# Interface mutations in an antibody Fv against a bacterial four-helix bundle protein

Target, a bacterial four-helix bundle protein: MQRKFDLKERILSFILQVIALTKKLPQDRTNAVFVNQIIRSVTSVGANYEEADGARSKRELISIMGIVKKEAKETKYWLEIIKLANPKLLREAEKLQDENEEIIKITAKIIINSSN

Starting binder, an antibody Fv: VH: QVQLVQSGAEVKKPGSSVKVSCKASGYLVLYYYISWVRQAPGQGLEWIGGIYMGDGDTNYNAKFQGRVTITVDKSTTTAYMELSSLRSEDTAVYFCARLFYLFGTPSLRVWGQGTTVTVSS VL: DIQMTQSPSSLSASVGDRVTITCKASQSISTALAWYQQKPGKAPKFLIYAASYRASGVPDRFSGSGSGTDFTLTISSLQPEDFATYFCQQSYSDPLTFGQGTKLEIK

This is the structural model for those sequences.
Amino acid sequence: MQRKFDLKERILSFILQVIALTKKLPQDRTNAVFVNQIIRSVTSVGANYEEADGARSKRELISIMGIVKKEAKETKYWLEIIKLANPKLLREAEKLQDENEEIIKITAKIIINSSN
Amino acid sequence: QVQLVQSGAEVKKPGSSVKVSCKASGYLVLYYYISWVRQAPGQGLEWIGGIYMGDGDTNYNAKFQGRVTITVDKSTTTAYMELSSLRSEDTAVYFCARLFYLFGTPSLRVWGQGTTVTVSS
Amino acid sequence: DIQMTQSPSSLSASVGDRVTITCKASQSISTALAWYQQKPGKAPKFLIYAASYRASGVPDRFSGSGSGTDFTLTISSLQPEDFATYFCQQSYSDPLTFGQGTKLEIK
């Protein structure tokens, strides 16, 4: 029976899969821009989640999780651009978009529940 | 920075039960998986089971199934492990630990301080 | 259940020595193997995951290797604080199982 993942590890797994996707992209000027942008945003999701895990107040948690959510939404945008520009990777990009959407939902839930 | 703080030592008679608590500190605790592990005196470690704090979903070592119940109180961010029908061989230090996965390789990265349970007549 | 067997059960060594501890799984576990250090009266401390990756803050004198059924933990130049008991743990399938431990003592 498969155990549920600690969210920190789920986010790390997502980051690594996005990195793996970027390595499959054709190495042209257009994709180089997308790679630079998505690597910055997706790694920022993880770095800010790491910081949130150590938050010392609800206010701090909400502030940092707001950044996590923002960076996850930016990553969603770049995944869409990568998908549209690279149709041969459509299925893999869509799989990552589905996981990205789940991460966005979780970050929103954390913010809402902490604002309670 | 995450801390797991366990309840104090217990002395129990055979046939009774014990319930050990593990309070997790932090604001993202409901997204943790907490495992329970025990260590008999002079012996190795034995995994008992674990719980996903957010929904109470549990996994048990079959060796303990039927005698162990792992629960969570979400409001206090506290996991509990209750072991029933105690025997002298259940004398051990009981630890809770946060279980992490990386590439399908779970590891116990953050440990509670341990709770000594002594079962004697 | 996957049985984990460590050797040796105990080991005496001097500061500066190179020490090797082995762990054998009863079936292939790929690289799903962790190592822990435990000092008397304390909880285990996480050292190595996925057979060869050091946890954050673990000195580089600790290294792990192996895949399949045979794994090693090596301490390249033993320090006074390294005298402890070391456990391997397979993470391939439930239940998670541990080796019986290797006690590393000062000679």

Every structure and binding outcome described here is a computational prediction, and none is measured. Numbering is sequential along each chain.

The site spans the target's N-terminal segment, the adjoining helical surface and a loop at target A55 to S57. Heavy CDR-H1 lies against that loop and the nearby helices, CDR-H2 meets target R3 and K4, and CDR-H3 runs along the first helix to target L16. Light D94 forms a salt bridge with target R3. Each variant is made from, and compared with, the best design so far, called the parent sequence.

## 1. Heavy Y31Q

Heavy Y31, in CDR-H1, rests against target L7, I106 and I110 and shares a backbone-to-backbone hydrogen bond with target L7. With Y31Q, the binder is expected to bind less tightly, and the parent sequence is kept.

The variant cannot be placed reliably on the target, so its contacts are unknown. Polar glutamine is probably a poor substitute for an aromatic ring on this hydrophobic patch.

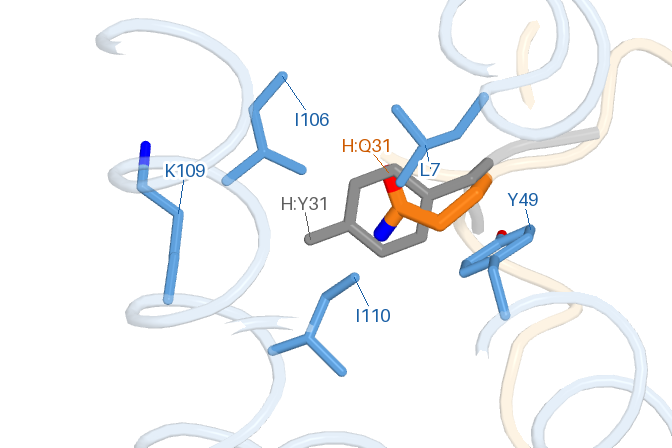
Heavy Y31Q near target L7, I106 and I110, with the old side chain in gray, the new one in orange and target residues in blue. Each close-up shows one of several predicted models, with close polar atoms joined by dashes; the description keeps to bonds found in a majority of the models.

## 2. Heavy Y101H and light Y53T

Heavy Y101, in CDR-H3, lies against target F5, while light Y53, in CDR-L2, has no consistent target contact. Relative to the parent sequence, predicted binding improves, and both mutations are carried forward.

Heavy H101 keeps the contact with target F5 and adds a hydrogen bond from its backbone to target E9. Light T53 also lacks a consistent contact, and heavy Y27 loses touch with target R56. The smaller histidine ring may let CDR-H3 settle more favorably, although neither mutation can be credited alone.

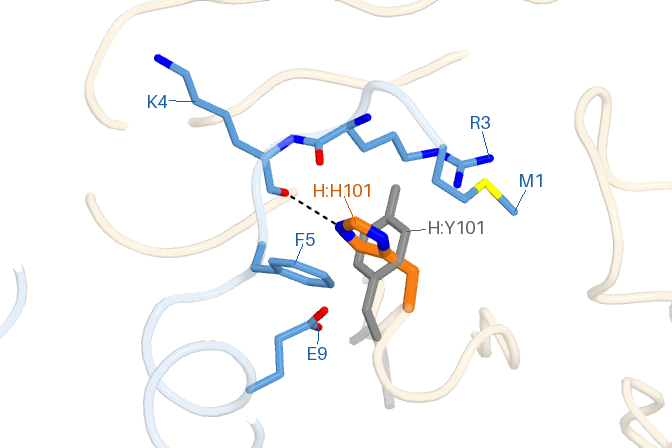
Heavy Y101H with target R3, K4, F5 and E9.

## 3. Heavy Y52D and heavy N59Q

In CDR-H2, heavy Y52 contacts target K4 and heavy N59 contacts target R3. Modelling Y52D with N59Q suggests far poorer binding, and neither is retained.

No dependable bound arrangement emerges. Losing the ring beside target K4 is a plausible cause, but this variant does not separate the two mutations.

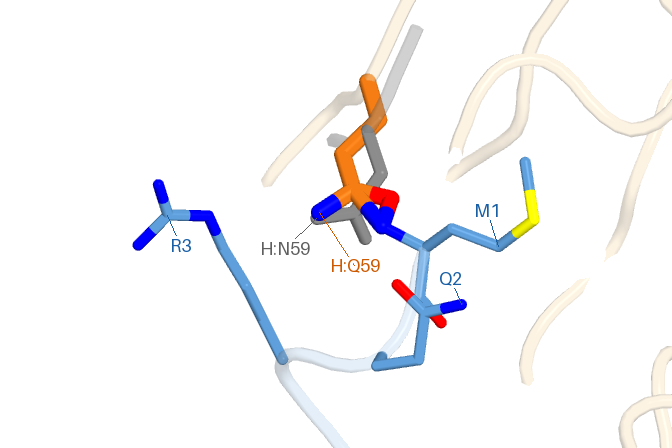
Heavy N59Q with target M1, Q2 and R3.

## 4. Heavy H101R and heavy F103R

In CDR-H3, heavy H101 touches target F5 and hydrogen bonds to target E9, while heavy F103 covers target L16. Placing arginine at both positions yields a binder predicted to be looser, so the parent sequence stands.

Heavy R101 keeps the histidine's contacts and adds packing and a salt bridge with target E9, and heavy Y27 regains target R56. Heavy R103, however, has no lasting contact. Uncovering the target leucine may outweigh the new salt bridge, though heavy R101 could carry a cost of its own.

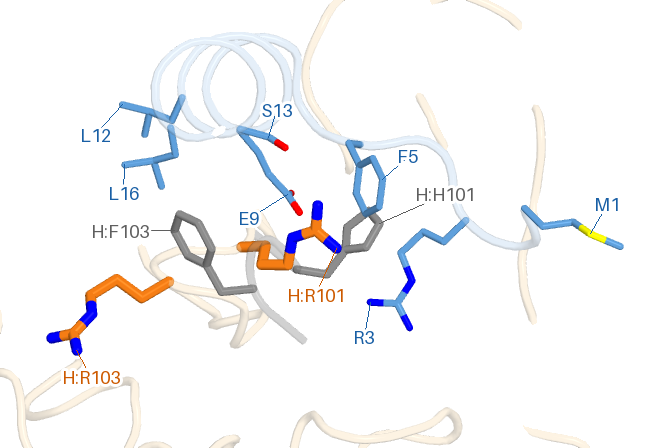
Heavy H101R and F103R with target F5, E9, L12 and L16.

## 5. Heavy Y27F and heavy Y52F

Heavy Y27, in CDR-H1, lies across target A55, S57, K58 and L61, and heavy Y52 meets target K4. The computed verdict on removing both hydroxyl groups is roughly neutral for binding, and the parent sequence is unchanged.

Both phenylalanines preserve these contacts, and heavy F27 also reaches target R56. The rings appear to supply much of the packing, but a gain at one position could mask a loss at the other.

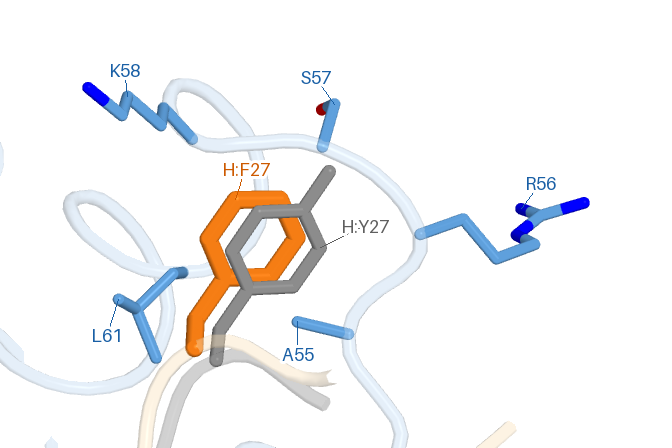
Heavy Y27F with target A55, R56, S57, K58 and L61.

## 6. Heavy Y33N and heavy R98N

Heavy Y33, in CDR-H1, sits against target R3, and heavy R98, in CDR-H3, forms salt bridges with target D6 and D53. If both become asparagine, predicted binding goes down, and the pair is set aside.

Heavy N33 trades its contact with target R3 for a hydrogen bond to the target K4 backbone, and heavy N98 only grazes target D6. Heavy N59 also loses target R3, while heavy D57 gains a salt bridge with target K4. Short, neutral asparagine cannot bridge two acidic groups as arginine does, which likely matters, although the lost ring may share responsibility.

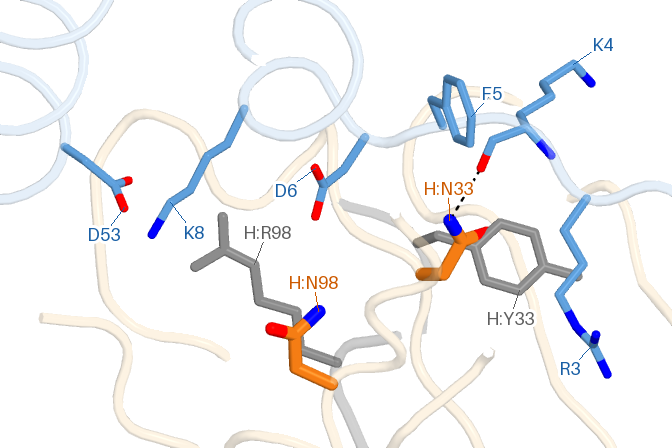
Heavy Y33N and R98N with target R3, K4, D6 and D53.

## 7. Heavy H101K

Heavy H101 contacts target F5 and bonds through its backbone to target E9. With H101K, the binder is expected to bind less tightly, so histidine stays.

Heavy K101 keeps the hydrogen bond and lies along target E9, but forms no salt bridge and leaves target F5. A compact ring seems to suit this position better than a long, flexible cation, a reading also compatible with variant 4.

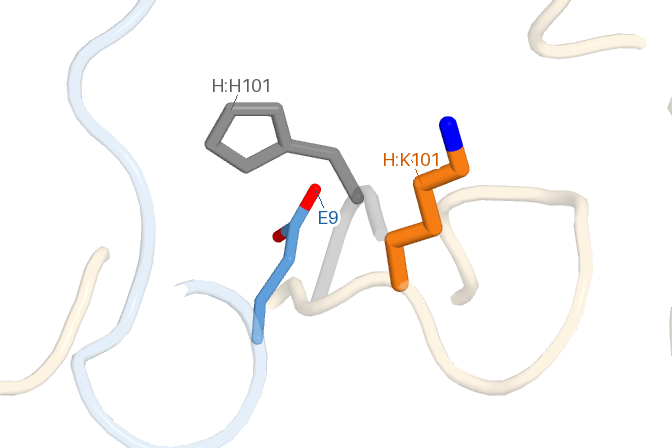
Heavy H101K with target E9, the old binder laid onto the new pose.

## 8. Heavy Y52D

Heavy Y52, which rests on target K4, here becomes aspartate on its own. Relative to the parent sequence, predicted binding deteriorates sharply, and the mutation is dropped.

As in variant 3, the complex is too uncertain to assign contacts, and Y52D evidently suffices for a large loss. Although aspartate complements lysine in charge, it offers little surface to the lysine's hydrocarbon stem. It may also repel heavy D55 and D57 in an already acidic loop.

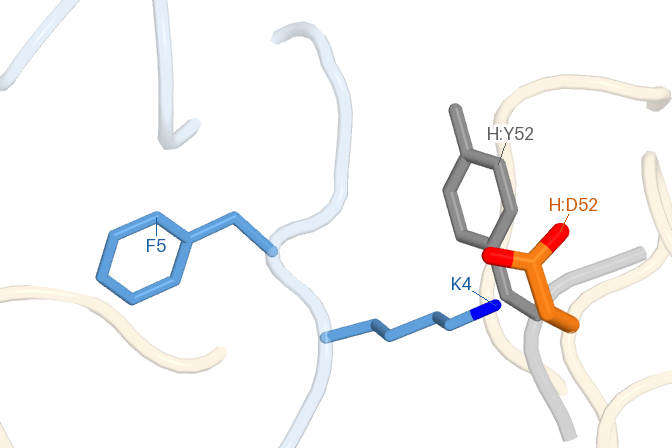
Heavy Y52D with target K4 and F5.

## 9. Light Y92S

Light Y92, in CDR-L3, makes no persistent contact with the target. Modelling Y92S suggests better binding, and this variant becomes the parent sequence.

Light S92 makes no persistent contact either, so the contacts do not explain the gain. An indirect effect on neighboring loops is possible.

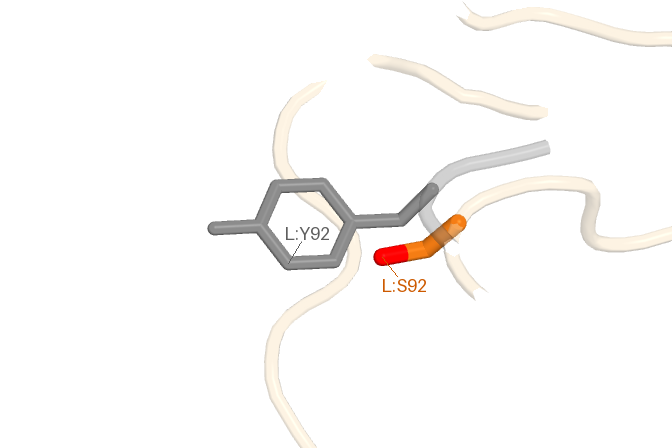
Light Y92S, with no target residue close enough to be drawn.

## 10. Heavy Y27N

In the current parent sequence, heavy Y27 spans target A55, R56, S57, K58 and L61. Applying Y27N yields a binder predicted to be much looser, and tyrosine is retained.

Heavy N27 hydrogen bonds to the backbone of target D53 and A55 but packs only against target L61. Heavy L28 loses target L61, and heavy H101 loses the hydrogen bonds it makes in the parent to the backbone of target R3 and K4. The new polar bonds apparently cannot replace a ring's broad coverage, which phenylalanine preserves in variant 5.

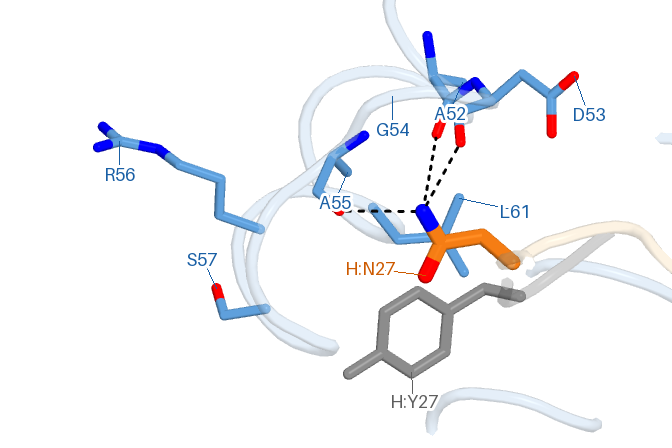
Heavy Y27N with target D53, A55, R56, S57 and L61.

## 11. Heavy Y52L

This mutation replaces the heavy Y52 ring beside target K4 with a branched aliphatic group. The computed verdict is strongly destabilizing for binding, and the parent sequence stands.

Heavy L52 still touches target K4, against which heavy D57 now packs in place of heavy D55. Heavy H101 gains packing with target E9 but loses its bond to the target R3 backbone. Hydrophobicity alone seems insufficient. A flat aromatic face probably supports the lysine better, perhaps through cation–π attraction.

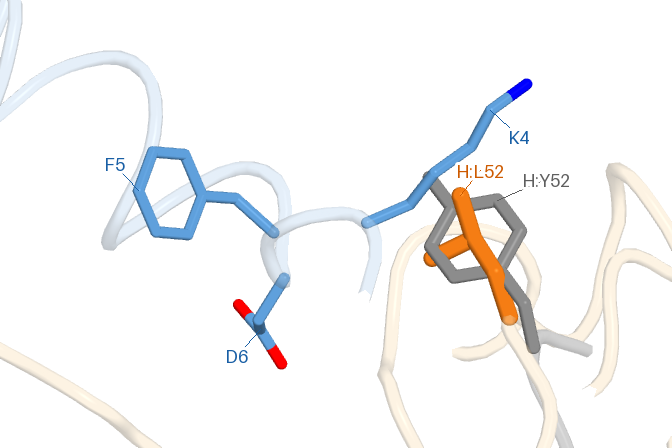
Heavy Y52L with target K4, F5 and D6.

## 12. Heavy Y52F

Heavy Y52, the partner of target K4, here loses only its hydroxyl. If Y52F is made alone, predicted binding goes down, and it is not adopted.

Heavy F52 keeps its contact with target K4. Heavy H101 exchanges its bonds to the target R3 and K4 backbone for a different hydrogen bond to R3, and heavy L102 loses target S13. The penalty is milder than with leucine or aspartate, suggesting that the ring matters most and the hydroxyl helps indirectly. In variant 5, heavy Y27F or the different parent may have hidden this cost.

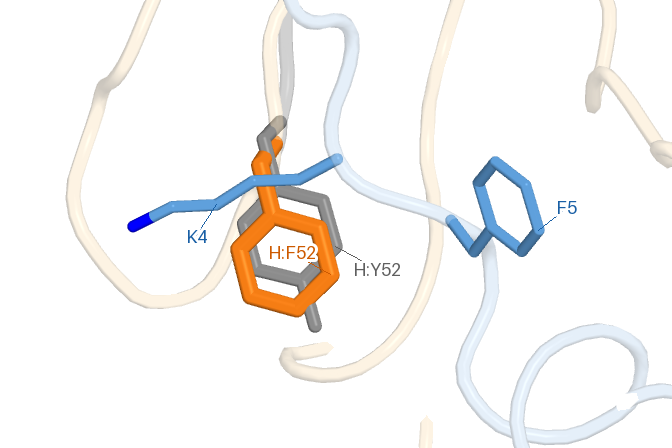
Heavy Y52F with target K4 and F5.

## 13. Heavy L102K

Heavy L102, in CDR-H3, nestles against target E9, L12 and S13, with a hydrogen bond from its backbone to E9. With L102K, the binder is expected to bind less tightly, so leucine remains.

Heavy K102 keeps the hydrogen bond and the packing with target E9 and L12, but loses target S13 and forms no salt bridge. Heavy H101 again loses its bond to the target R3 backbone. A charge beside target L12 probably pays a desolvation cost with little in return.

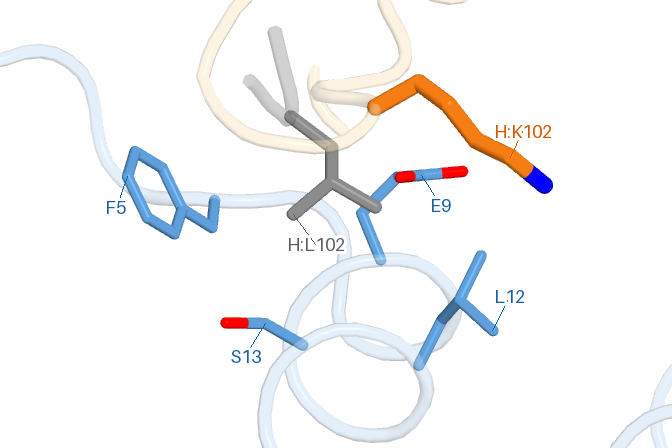
Heavy L102K with target F5, E9, L12 and S13.

## 14. Heavy L99F

Heavy L99, in CDR-H3, only brushes target R3, D6 and E9. Relative to the parent sequence, predicted binding improves with L99F, and the mutation is kept.

Heavy F99 packs against target R3, and heavy L102 gains contact with target F5. The larger, flat side chain likely fills space beside the arginine that leucine leaves open.

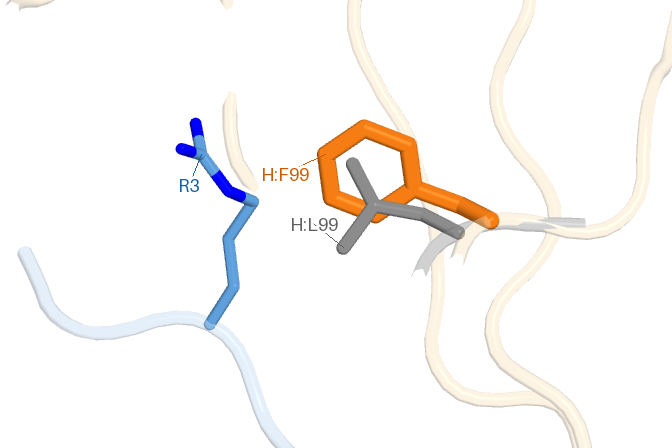
Heavy L99F with target R3.

## Best design and interface preferences

The best design combines heavy L99F and Y101H with light Y53T and Y92S. It is predicted to bind far better than the starting binder, with moderate confidence in the modelled interface.

Final sequence: VH: QVQLVQSGAEVKKPGSSVKVSCKASGYLVLYYYISWVRQAPGQGLEWIGGIYMGDGDTNYNAKFQGRVTITVDKSTTTAYMELSSLRSEDTAVYFCARFFHLFGTPSLRVWGQGTTVTVSS VL: DIQMTQSPSSLSASVGDRVTITCKASQSISTALAWYQQKPGKAPKFLIYAASTRASGVPDRFSGSGSGTDFTLTISSLQPEDFATYFCQQSSSDPLTFGQGTKLEIK

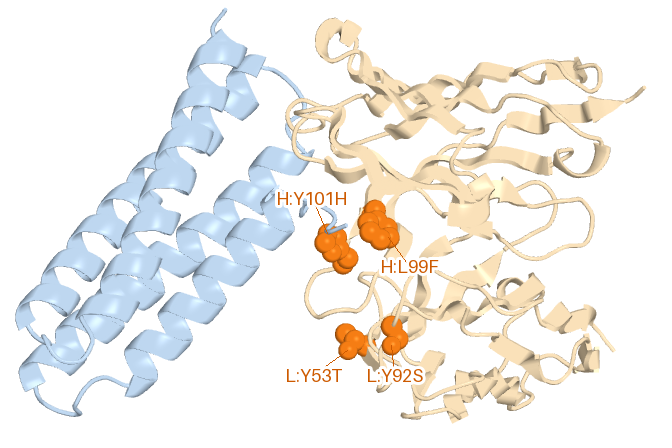
The whole final complex, with the target in pale blue, the binder in pale orange and side chains that differ from the start as orange spheres.

The predictions favor an interface carried by the heavy chain and rich in rings. Single mutations support heavy Y27 across the target loop, heavy Y31 on the hydrophobic patch around target L7, heavy Y52 against target K4 and heavy F99 against target R3. Along the target's first helix and adjacent F5, they favor heavy H101 and L102 over lysine.

Paired mutations give less direct support for a positive charge at heavy 98, between target D6 and D53, and for rings at heavy 33 and 103. Serine is preferred to tyrosine at light 92 for unexplained reasons, and the separate contribution of light T53 is unknown.

The predictions argue against replacing contacting rings with small polar side chains, or even with leucine at heavy 52. They also discourage adding a charge merely because an opposite one is nearby. At target K4 and E9, preserving close packing appears to matter more.